# Reading an antibody interface on ThiS

A phenylalanine on a β-strand is the only aromatic residue at this site on ThiS, a thiamine biosynthesis protein from Kytococcus. Nearby lie an arginine, a short helix and a loop of glycine and proline. Every structure and effect described here comes from a prediction model, and no binding was measured.

Target sequence: MSTPTTIRFNGTERTVPPGTTLEQLVTEVLGPGHAGVAAAVGQQVVPAGAWGLTVLAEGDQVELLTPVAGG

Starting antibody Fv: VH: QVQLVQSGAEVKKPGSSVKVSCKASGGTFDDLAVSWVRQAPGQGLEWMGRIITIIDMTNYAQKFQGRVTITADKSTSTAYMELSSLRSEDTAVYYCARGPEGGLSSYLILPYWGQGTLVTVSS VL: DIQMTQSPSSVSASVGDRVTITCRASQGIGSYLAWYQQTPGKAPKLLIYAASSLQSGVPSRFSGSGSGTDFTLTISSLQPEDFATYYCQQAYSTPLTFGPGTKVDIK

Predicted starting complex, target first:
């Protein structure tokens, strides 16, 4: 079993399997039919078309931003 | 093992509100989505909405938008669902349910369920 | 919203029978489908996730298949504890939606 990758996800540590992409993380949390979210890694916004090519690395700071008011 | 324990049955008048609690134990509350699903007598399952606690995001089914509020209190590992402007057709068992622990698993599947809370709305 | 249908609405069967339940989504959902079992008076229990993955603690007589829009739950040899209502649920997007259920009754 490969060593899990530890990231910070909206300020909370969590582990993901090695080789996990940003797309996989977003899909896990929101489902593949997600819409209306933005994602950043290391303070840099990652366009949705690049999420599947963005492999999460140890220590990455991942932020999901949802534009939903209230809640 | 993850356990979800809900508040007790309620009898309500039309036009009032109900707030059902769901206390989680035996897992990490901060990493989880909590959904609320209701079931009217003799009917199927109807998803009302959820809160994803790690990102403090809520999603509501359009049918309940404006009437439902789902919140969480991380310090007590408790989620709440409040439904306002109650009608007789809101009589149902209300379940809380949550997603799996750890790894890459869809937060949209519901392996853990509370025992259900019967809410009866009658004049 | 993704609409889910199920067939049949009910089936009468004997212990030992093979039971097949189908579920159809109104749009492609890949393999993002779950199956639940519910006995009267109890909360639903997850049986299958990701269309074909068996949840921990679920007997191997349960199996799931399908992708896209058409899915099947099979009980290979029905046991007394399997008389219940079965629901499919798409795990593709919010709002989560369930099929209307299939009741499996003892004959």
């Amino acid at each position: 079993m490969s060593t899990p990758t530890t990231i910070r996800f909206n300020g909370t540590e969590r582990t993901v399997p090695p080789g996990t992409t940003l797309e996989q993380l977003v899909t896990e949390v929101l489902g593949p039919g997600h819409a209306g979210v933005a994602a950043a890694v290391g303070q840099q916004v990652v366009p949705a078309g690049a999420w599947g090519l963005t492999v999460l690395a140890e220590g990455d700071q991942v932020e999901l931003l949802t534009p939903v008011a209230g809640g | 093992q993850v356990q979800l324990v809900q508040s007790g049955a309620e009898v309500k008048k039309p036009g009032s509100s109900v707030k059902v609690s769901c206390k989680a134990s035996g897992g990490t509350f901060d990493d989880l989505a909590v959904s609320w699903v209701r079931q009217a007598p003799g009917q199927g399952l109807e998803w009302m909405g959820r809160i994803i606690t790690i990102i403090d995001m809520t999603n509501y089914a359009q049918k309940f938008q404006g009437r439902v509020t789902i919140t969480a209190d991380k310090s007590t590992s408790t989620a709440y669902m409040e439904l306002s402007s109650l009608r007789s057709e809101d009589t149902a068992v209300y379940y809380c349910a949550r997603g799996p622990e750890g790894g890459l698993s869809s937060y949209l599947i519901l392996p853990y369920w509370g025992q259900g809370t019967l809410v009866t709305v009658s004049s | 919203d993704i609409q889910m249908t199920q067939s049949p609405s009910s089936v009468s069967a004997s212990v030992g029978d093979r039971v097949t339940i189908t579920c159809r989504a109104s749009q492609g959902i890949g393999s993002y489908l779950a199956w639940y079992q519910q006995t009267p008076g109890k909360a639903p229990k997850l049986l299958i996730y990701a269309a074909s993955s068996l949840q921990s603690g679920v007997p191997s007589r349960f199996s799931g298949s399908g992708s896209g829009t058409d899915f099947t739950l099979t009980i290979s040899s029905l046991q007394p504890e399997d008389f219940a209502t079965y629901y499919c649920q798409q795990a593709y997007s919010t709002p989560l939606t369930f099929g209307p259920g299939t009741k499996v009754d003892i004959k």

Binder residues carry HC (heavy chain) or LC (light chain) and are numbered sequentially along each chain; unprefixed residues belong to the target. Each variant is compared with the parent sequence, the best design up to that point.

## HC Gly103→Tyr and LC Tyr32→Trp

What do these replacements do to affinity for the target?

They raise it, the model predicts, and both enter the parent sequence. In CDR-H3, HC Gly103 only grazes Glu28, whereas tyrosine lies against Pro4, Thr15, Val16 and Pro17, and neighbouring HC Leu104 gains Leu25. In CDR-L1, LC Trp32 keeps the old contacts with Thr27 and Pro32. Aromatic rings stack well on prolines, so added packing plausibly helps, though neither replacement is tested alone.

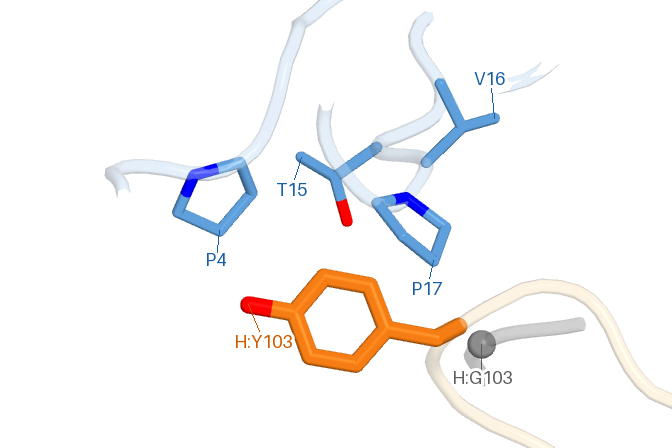
HC Gly103→Tyr beside Pro4, Thr15, Val16 and Pro17, with the old residue gray, the new one orange and the target blue. In every panel, a dashed line is a polar contact in that particular model; some don't hold up in repeat predictions, and the text doesn't count them.

## HC Ile54→Pro and HC Tyr103→Lys

Is this pair good or bad for binding?

Bad, by prediction. HC Ile54 in CDR-H2 rests on Phe9 and Thr12, and its backbone hydrogen-bonds to Asn10; proline merely brushes Thr12. HC Lys103 abandons the tyrosine's patch and hardly reaches Glu28, while HC Ile55 loses Leu64. Weaker packing in both loops probably contributes.

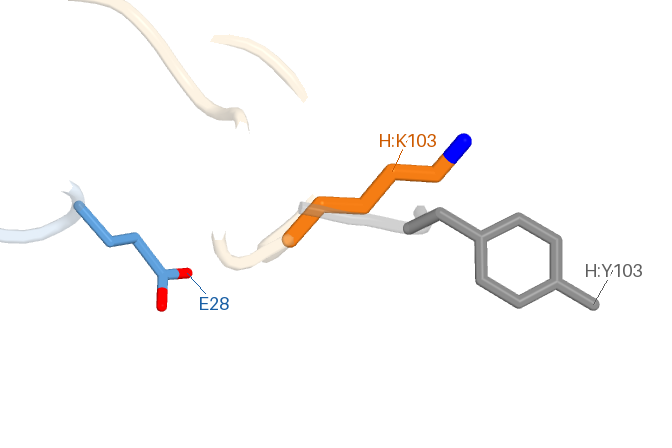
HC Tyr103→Lys near Glu28, with the old binder laid onto the new pose.

## HC Asp30→Ser and HC Leu108→Glu

Can these changes be regarded as beneficial for engaging the target?

No, they are computed to be detrimental. HC Asp30 in CDR-H1 touches Thr12, which serine does not hold. HC Leu108 in CDR-H3 covers Leu30 and Gly31, but glutamate keeps only Gly31. A charge may be unwelcome beside this nonpolar helix end.

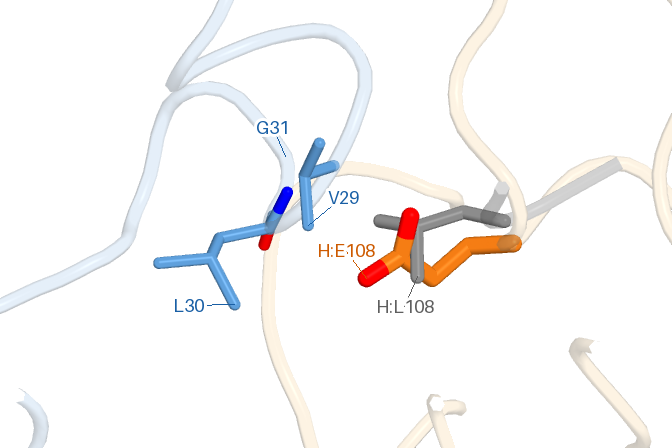
HC Leu108→Glu with Val29, Leu30 and Gly31.

## HC Arg50→Ile and HC Leu108→Ile

Will two isoleucines let the binder engage the target more strongly?

No, much less strongly in the prediction. In the parent sequence, HC Arg50 of CDR-H2 skims Val29 and Leu30, and HC Leu108 meets Leu30 and Gly31. The model cannot place the variant reliably, so contacts cannot explain the drop.

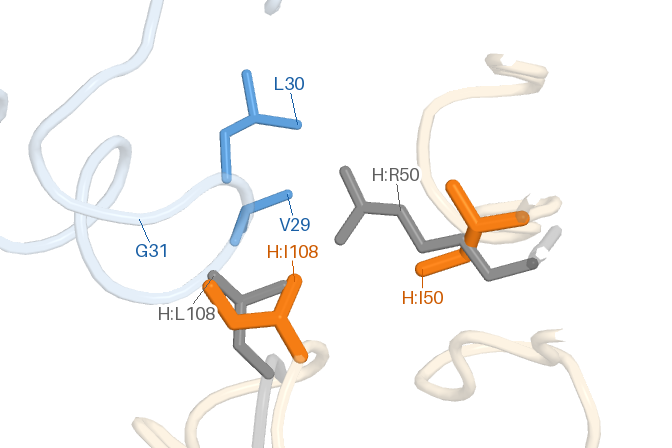
HC Leu108→Ile and HC Arg50→Ile near Val29, Leu30 and Gly31.

## HC Ile54→Thr and LC Ser93→Glu

How does this variant alter recognition of the target?

Predicted recognition worsens. Smaller and more polar than isoleucine, HC Thr54 only grazes Phe9, Asn10 and Thr12. LC Glu93 in CDR-L3 meets Gly33 as serine does. HC Leu104 gains Pro17, but HC Met57 loses Leu30, HC Tyr103 loses Pro4, and the HC Asp31 salt bridge to Arg14 breaks, suggesting a wider loosening.

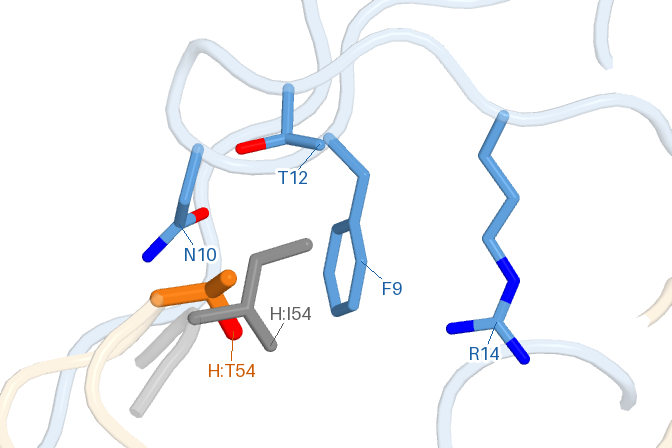
HC Ile54→Thr with Phe9, Asn10, Thr12 and Arg14.

## HC Asp30→Glu and HC Thr58→Ala

Does this pair push affinity up or down?

Down, according to the model. HC Glu30 keeps the charge but loses most of the contact with Thr12, and the adjacent salt bridge from HC Asp31 to Arg14 disappears. The longer side chain may unsettle CDR-H1. At HC position 58 in CDR-H2, neither residue has a stable target contact.

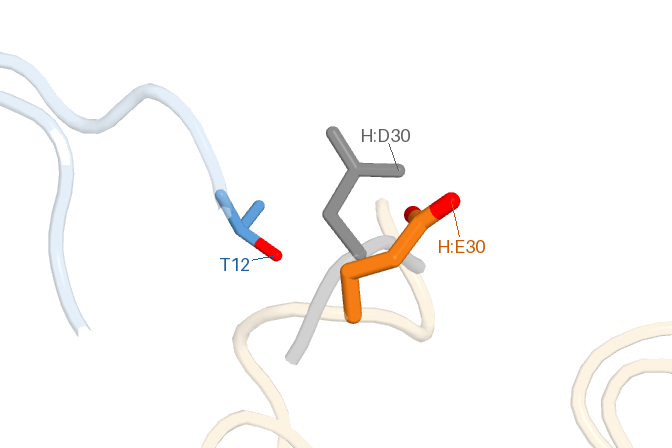
HC Asp30→Glu beside Thr12.

## HC Ile54→Met and LC Tyr92→Asp

What happens to affinity with these replacements?

Predicted affinity falls sharply, and no trustworthy pose emerges. The variant gives up the isoleucine on Phe9 and Thr12 along with LC Tyr92 of CDR-L3, which lies on Pro32 and Gly33 and bonds to Gly33 backbone to backbone. Either loss could be responsible.

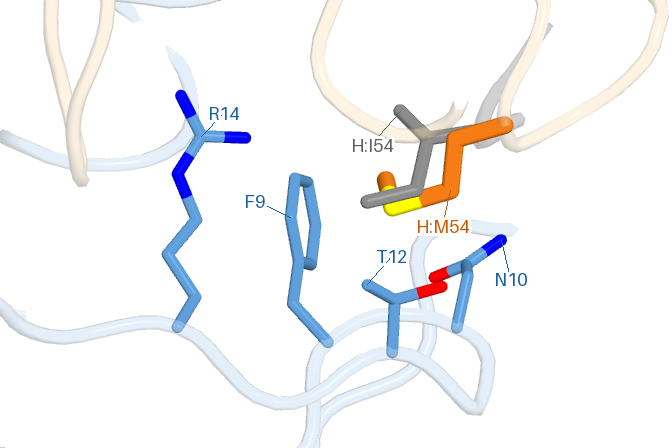
HC Ile54→Met near Phe9, Asn10, Thr12 and Arg14, with the variant laid onto the earlier pose.

## HC Ile54→Lys and HC Thr58→His

Good or bad for binding: lysine and histidine in CDR-H2?

Bad, the model says. HC Lys54 still reaches Phe9 and hydrogen-bonds to Thr12, but the backbone bond to Asn10 goes. HC His58, like threonine, makes no lasting contact, and HC Leu104 gains Pro17. A flexible, charged chain may fit the strand less well than compact isoleucine.

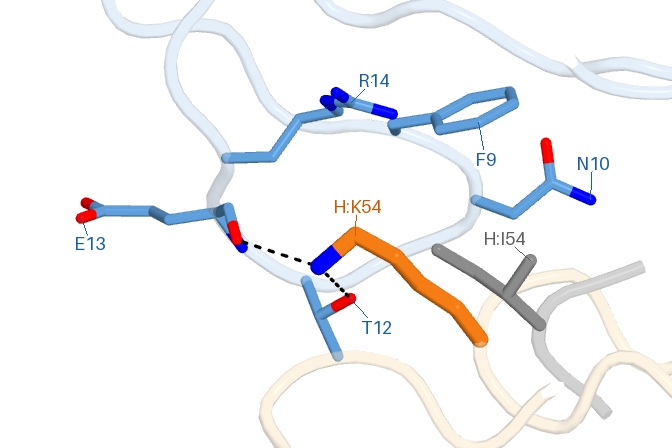
HC Ile54→Lys with Phe9, Asn10, Thr12, Glu13 and Arg14.

## HC Asp31→Trp, HC Met57→Val and HC Leu108→Ser

Is this trio beneficial for engagement?

No, its predicted effect is detrimental. HC Trp31 forfeits the Arg14 salt bridge and finds no new partner. In CDR-H2, HC Met57 spans Leu30 and Thr66, while the shorter valine reaches only Thr66. HC Ser108 lets go of Leu30 and Gly31. All three shed contacts, so their shares cannot be separated.

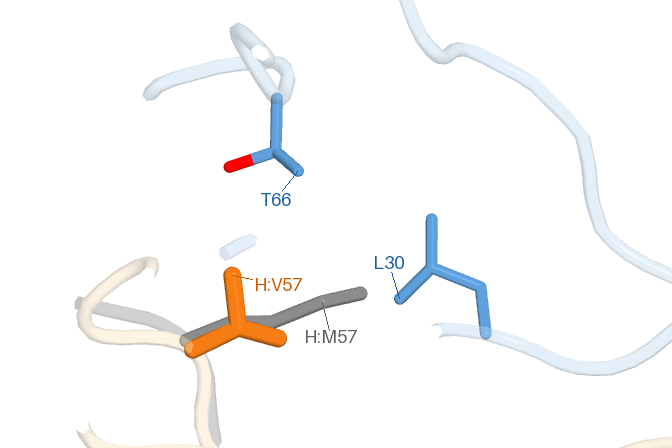
HC Met57→Val with Leu30 and Thr66.

## HC Leu108→Asn and LC Ser31→Asn

Will two asparagines make the binder hold the target more strongly?

Yes, in the model, and both join the parent sequence. HC Asn108 trades packing on Leu30 and Gly31 for a hydrogen bond to the Leu30 backbone. Helix ends often expose carbonyls, which suit a neutral amide donor. LC position 31 in CDR-L1 has no steady contact before or after, though an indirect contribution remains possible.

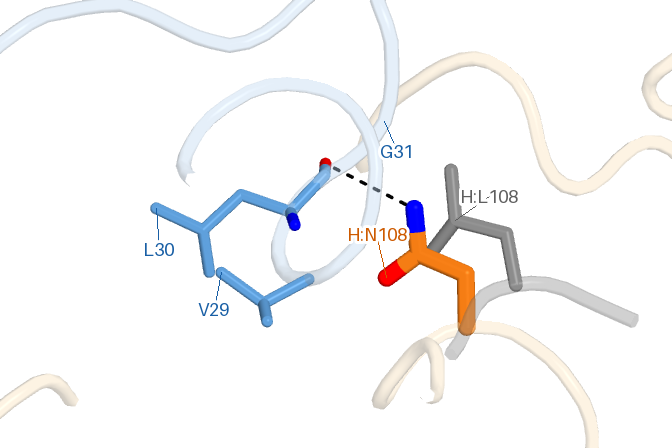
HC Leu108→Asn with Val29, Leu30 and Gly31.

## HC Ser105→Tyr and HC Asn108→Phe

How do two more rings in CDR-H3 alter recognition?

Computed recognition worsens greatly. HC Phe108 restores packing on Leu30 and Gly31 but cannot make the asparagine's hydrogen bond. HC Ser105 lightly touches Arg14, Glu28 and Val29; tyrosine brushes only Glu28. Lost bonding and excess bulk are both plausible causes.

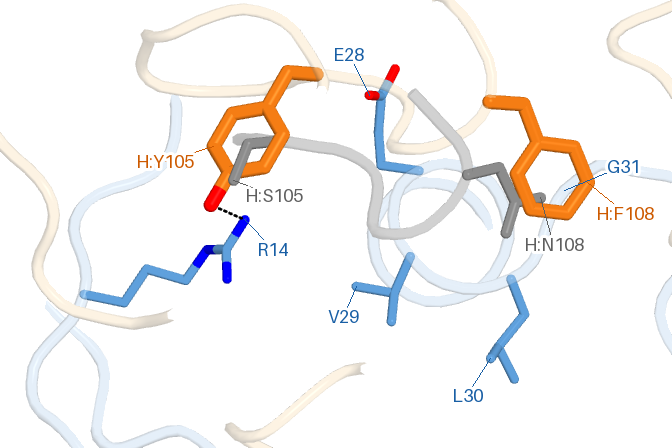
HC Asn108→Phe and HC Ser105→Tyr with Arg14, Glu28, Val29, Leu30 and Gly31.

## HC Ile54→Thr and HC Tyr107→Phe

Which way does this variant move affinity?

The prediction points down. HC Thr54 keeps the backbone bond to Asn10 but loses the packing on Phe9 and Asn10, and HC Met57 slips off Leu30. In CDR-H3, HC Phe107 preserves the tyrosine's backbone bond to Val29 and its contacts with Val29 and Leu30. The visible losses thus lie in CDR-H2.

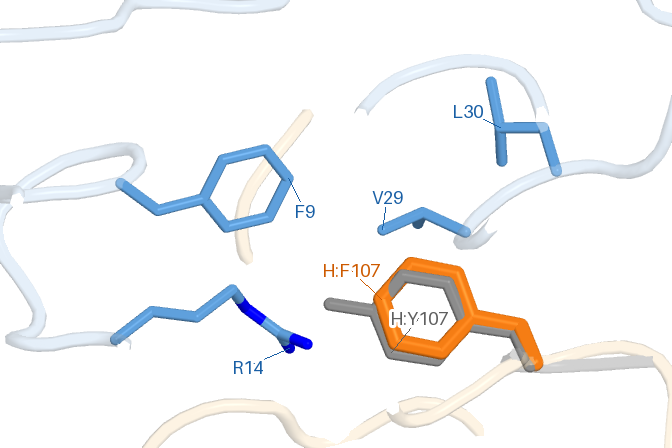
HC Tyr107→Phe with Phe9, Arg14, Val29 and Leu30.

## HC Met57→Glu and HC Ser105→Arg

What do these two charges do to affinity?

They are expected to lower it. HC Glu57 retains Thr66 but leaves Leu30, a poor partner for a carboxylate. HC Arg105 only skims Glu28 and Val29, forming no salt bridge. HC Leu104 gains Val16, while HC Ile55 loses Asn10. The charges seem to add little in return for lost packing.

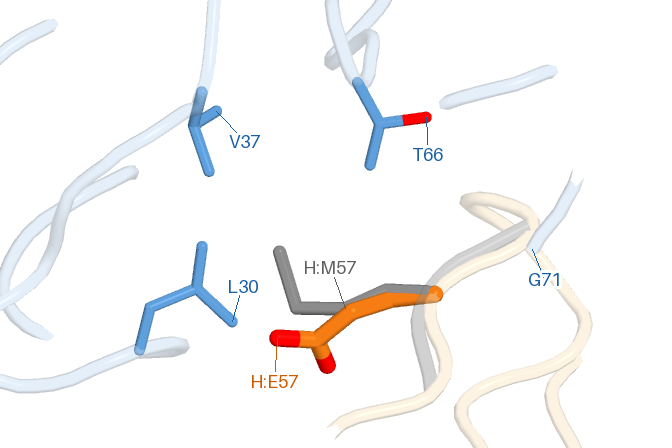
HC Met57→Glu with Leu30, Val37, Thr66 and Gly71.

## HC Ser106→Tyr and LC Tyr92→Leu

Is this combination good or bad for binding?

Very bad, as modelled. It removes the CDR-H3 serine that hydrogen-bonds to the Glu28 backbone and the CDR-L3 ring lying on Pro32 and Gly33. The variant's placement is too uncertain to reveal a cause, but this is the second large drop involving LC Tyr92.

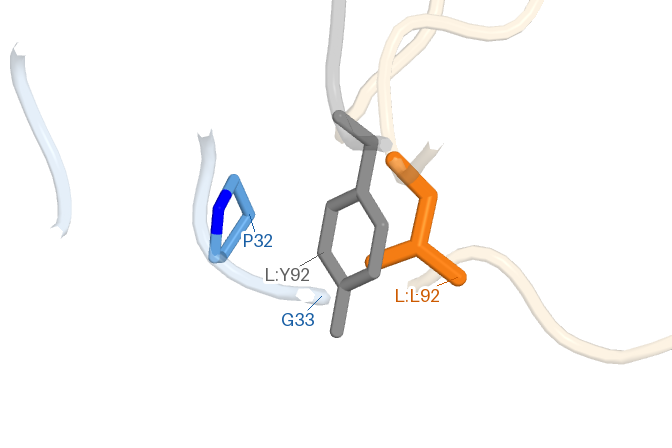
LC Tyr92→Leu near Pro32 and Gly33.

## HC Ile52→Val, HC Ser106→Pro and HC Tyr107→Gln

Can these three replacements be regarded as beneficial?

Yes, they are predicted to help, and all pass into the parent sequence. HC Pro106 packs against Glu28 instead of hydrogen-bonding to it. HC Gln107 keeps the Val29 packing, releases Leu30 and shifts its backbone bond from Val29 to Glu28. In CDR-H2, HC Val52 brushes Val29 and Leu30, where isoleucine brushes only Leu30. Proline may steady CDR-H3 against the helix, but no replacement is isolated.

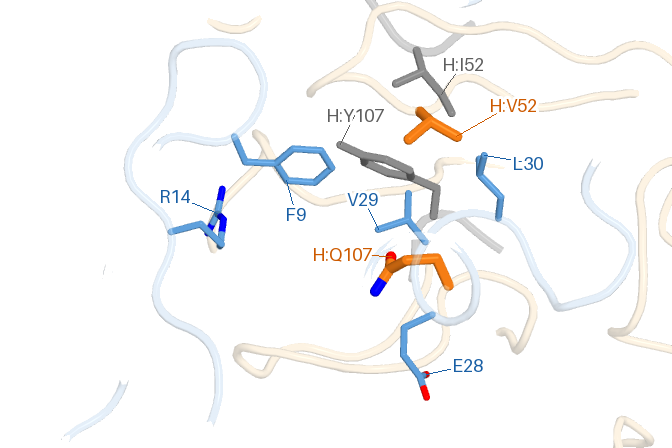
HC Tyr107→Gln and HC Ile52→Val with Phe9, Arg14, Glu28, Val29 and Leu30.

## HC Ile55→Thr, HC Asn108→Ser and LC Ser93→Lys

Will this variant engage the target more strongly?

No, the model expects far weaker engagement and settles on no dependable pose. In the parent sequence, HC Ile55 of CDR-H2 covers Phe9, Asn10 and Leu64, HC Asn108 bonds to the Leu30 backbone, and LC Ser93 meets Gly33. Threonine offers less nonpolar surface, serine less reach and lysine more bulk; any could matter.

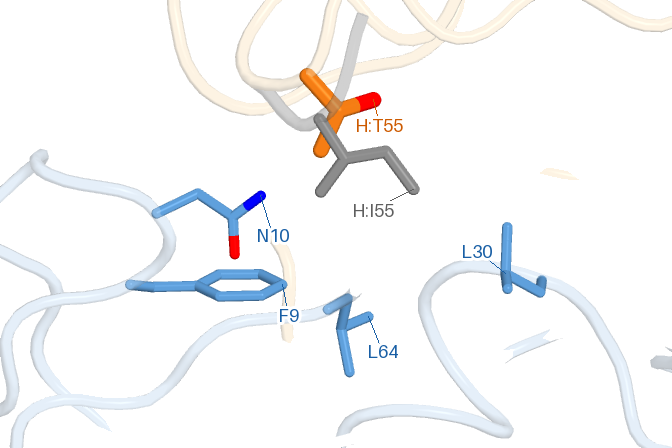
HC Ile55→Thr near Phe9, Asn10, Leu30 and Leu64, with the variant laid onto the earlier pose.

## LC Ala91→Ser and LC Ser93→Thr

How do these CDR-L3 changes alter recognition?

It worsens in the prediction. LC Ser91 grazes Gly31 and Pro32 just as alanine does, and LC Thr93 keeps the Gly33 contact while adding a hydrogen bond to its backbone. The contacts do not account for the decline.

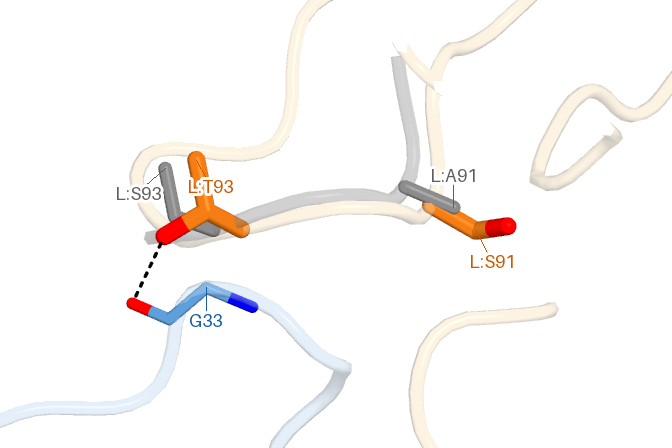
LC Ser93→Thr and LC Ala91→Ser near Gly33.

## The resulting design

The best design carries HC Ile52→Val, HC Gly103→Tyr, HC Ser106→Pro, HC Tyr107→Gln, HC Leu108→Asn, LC Ser31→Asn and LC Tyr32→Trp. It is predicted to bind far better than the start, with moderate confidence in the interface.

Final sequence: VH: QVQLVQSGAEVKKPGSSVKVSCKASGGTFDDLAVSWVRQAPGQGLEWMGRIVTIIDMTNYAQKFQGRVTITADKSTSTAYMELSSLRSEDTAVYYCARGPEGYLSPQNILPYWGQGTLVTVSS VL: DIQMTQSPSSVSASVGDRVTITCRASQGIGNWLAWYQQTPGKAPKLLIYAASSLQSGVPSRFSGSGSGTDFTLTISSLQPEDFATYYCQQAYSTPLTFGPGTKVDIK

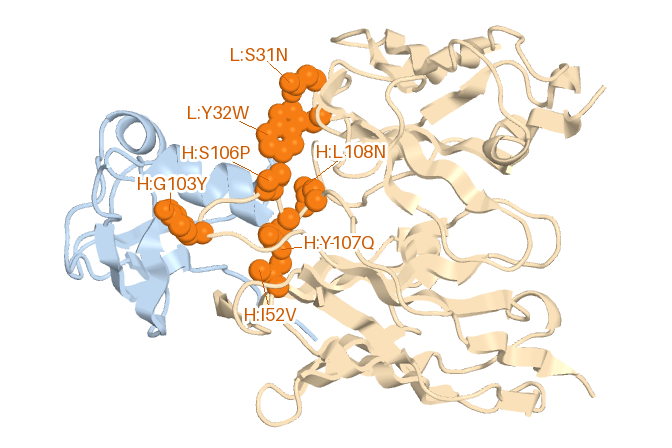
The whole final complex, with the target pale blue, the binder pale orange and side chains that differ from the start as orange spheres.

## What ThiS asks of a binder

Because replacements always come in groups, these preferences are inferences. Around Phe9, the predictions favor branched nonpolar side chains, HC Ile54 and HC Ile55, with the long HC Met57 spanning Leu30 and Thr66. Acidic HC Asp31 pairs with Arg14, and HC Thr58 reaches Gly70 and Gly71 in the final model.

Proline-bearing surfaces appear to suit rings: HC Tyr103 on Thr15 to Pro17, and LC Trp32 and LC Tyr92 around Pro32, with small LC Ser93 at Gly33. Along the helix, the favored arrangement has HC Leu104 on Leu25, HC Pro106 on Glu28, the HC Gln107 backbone bonded to Glu28, and the amide of HC Asn108 bonded to the Leu30 backbone.

The predictions disfavor variants that replace HC Ile54 or LC Tyr92, shorten or charge HC Met57, enlarge HC Ser105, or give up HC Asn108. An added hydrogen bond does not by itself ensure better predicted binding.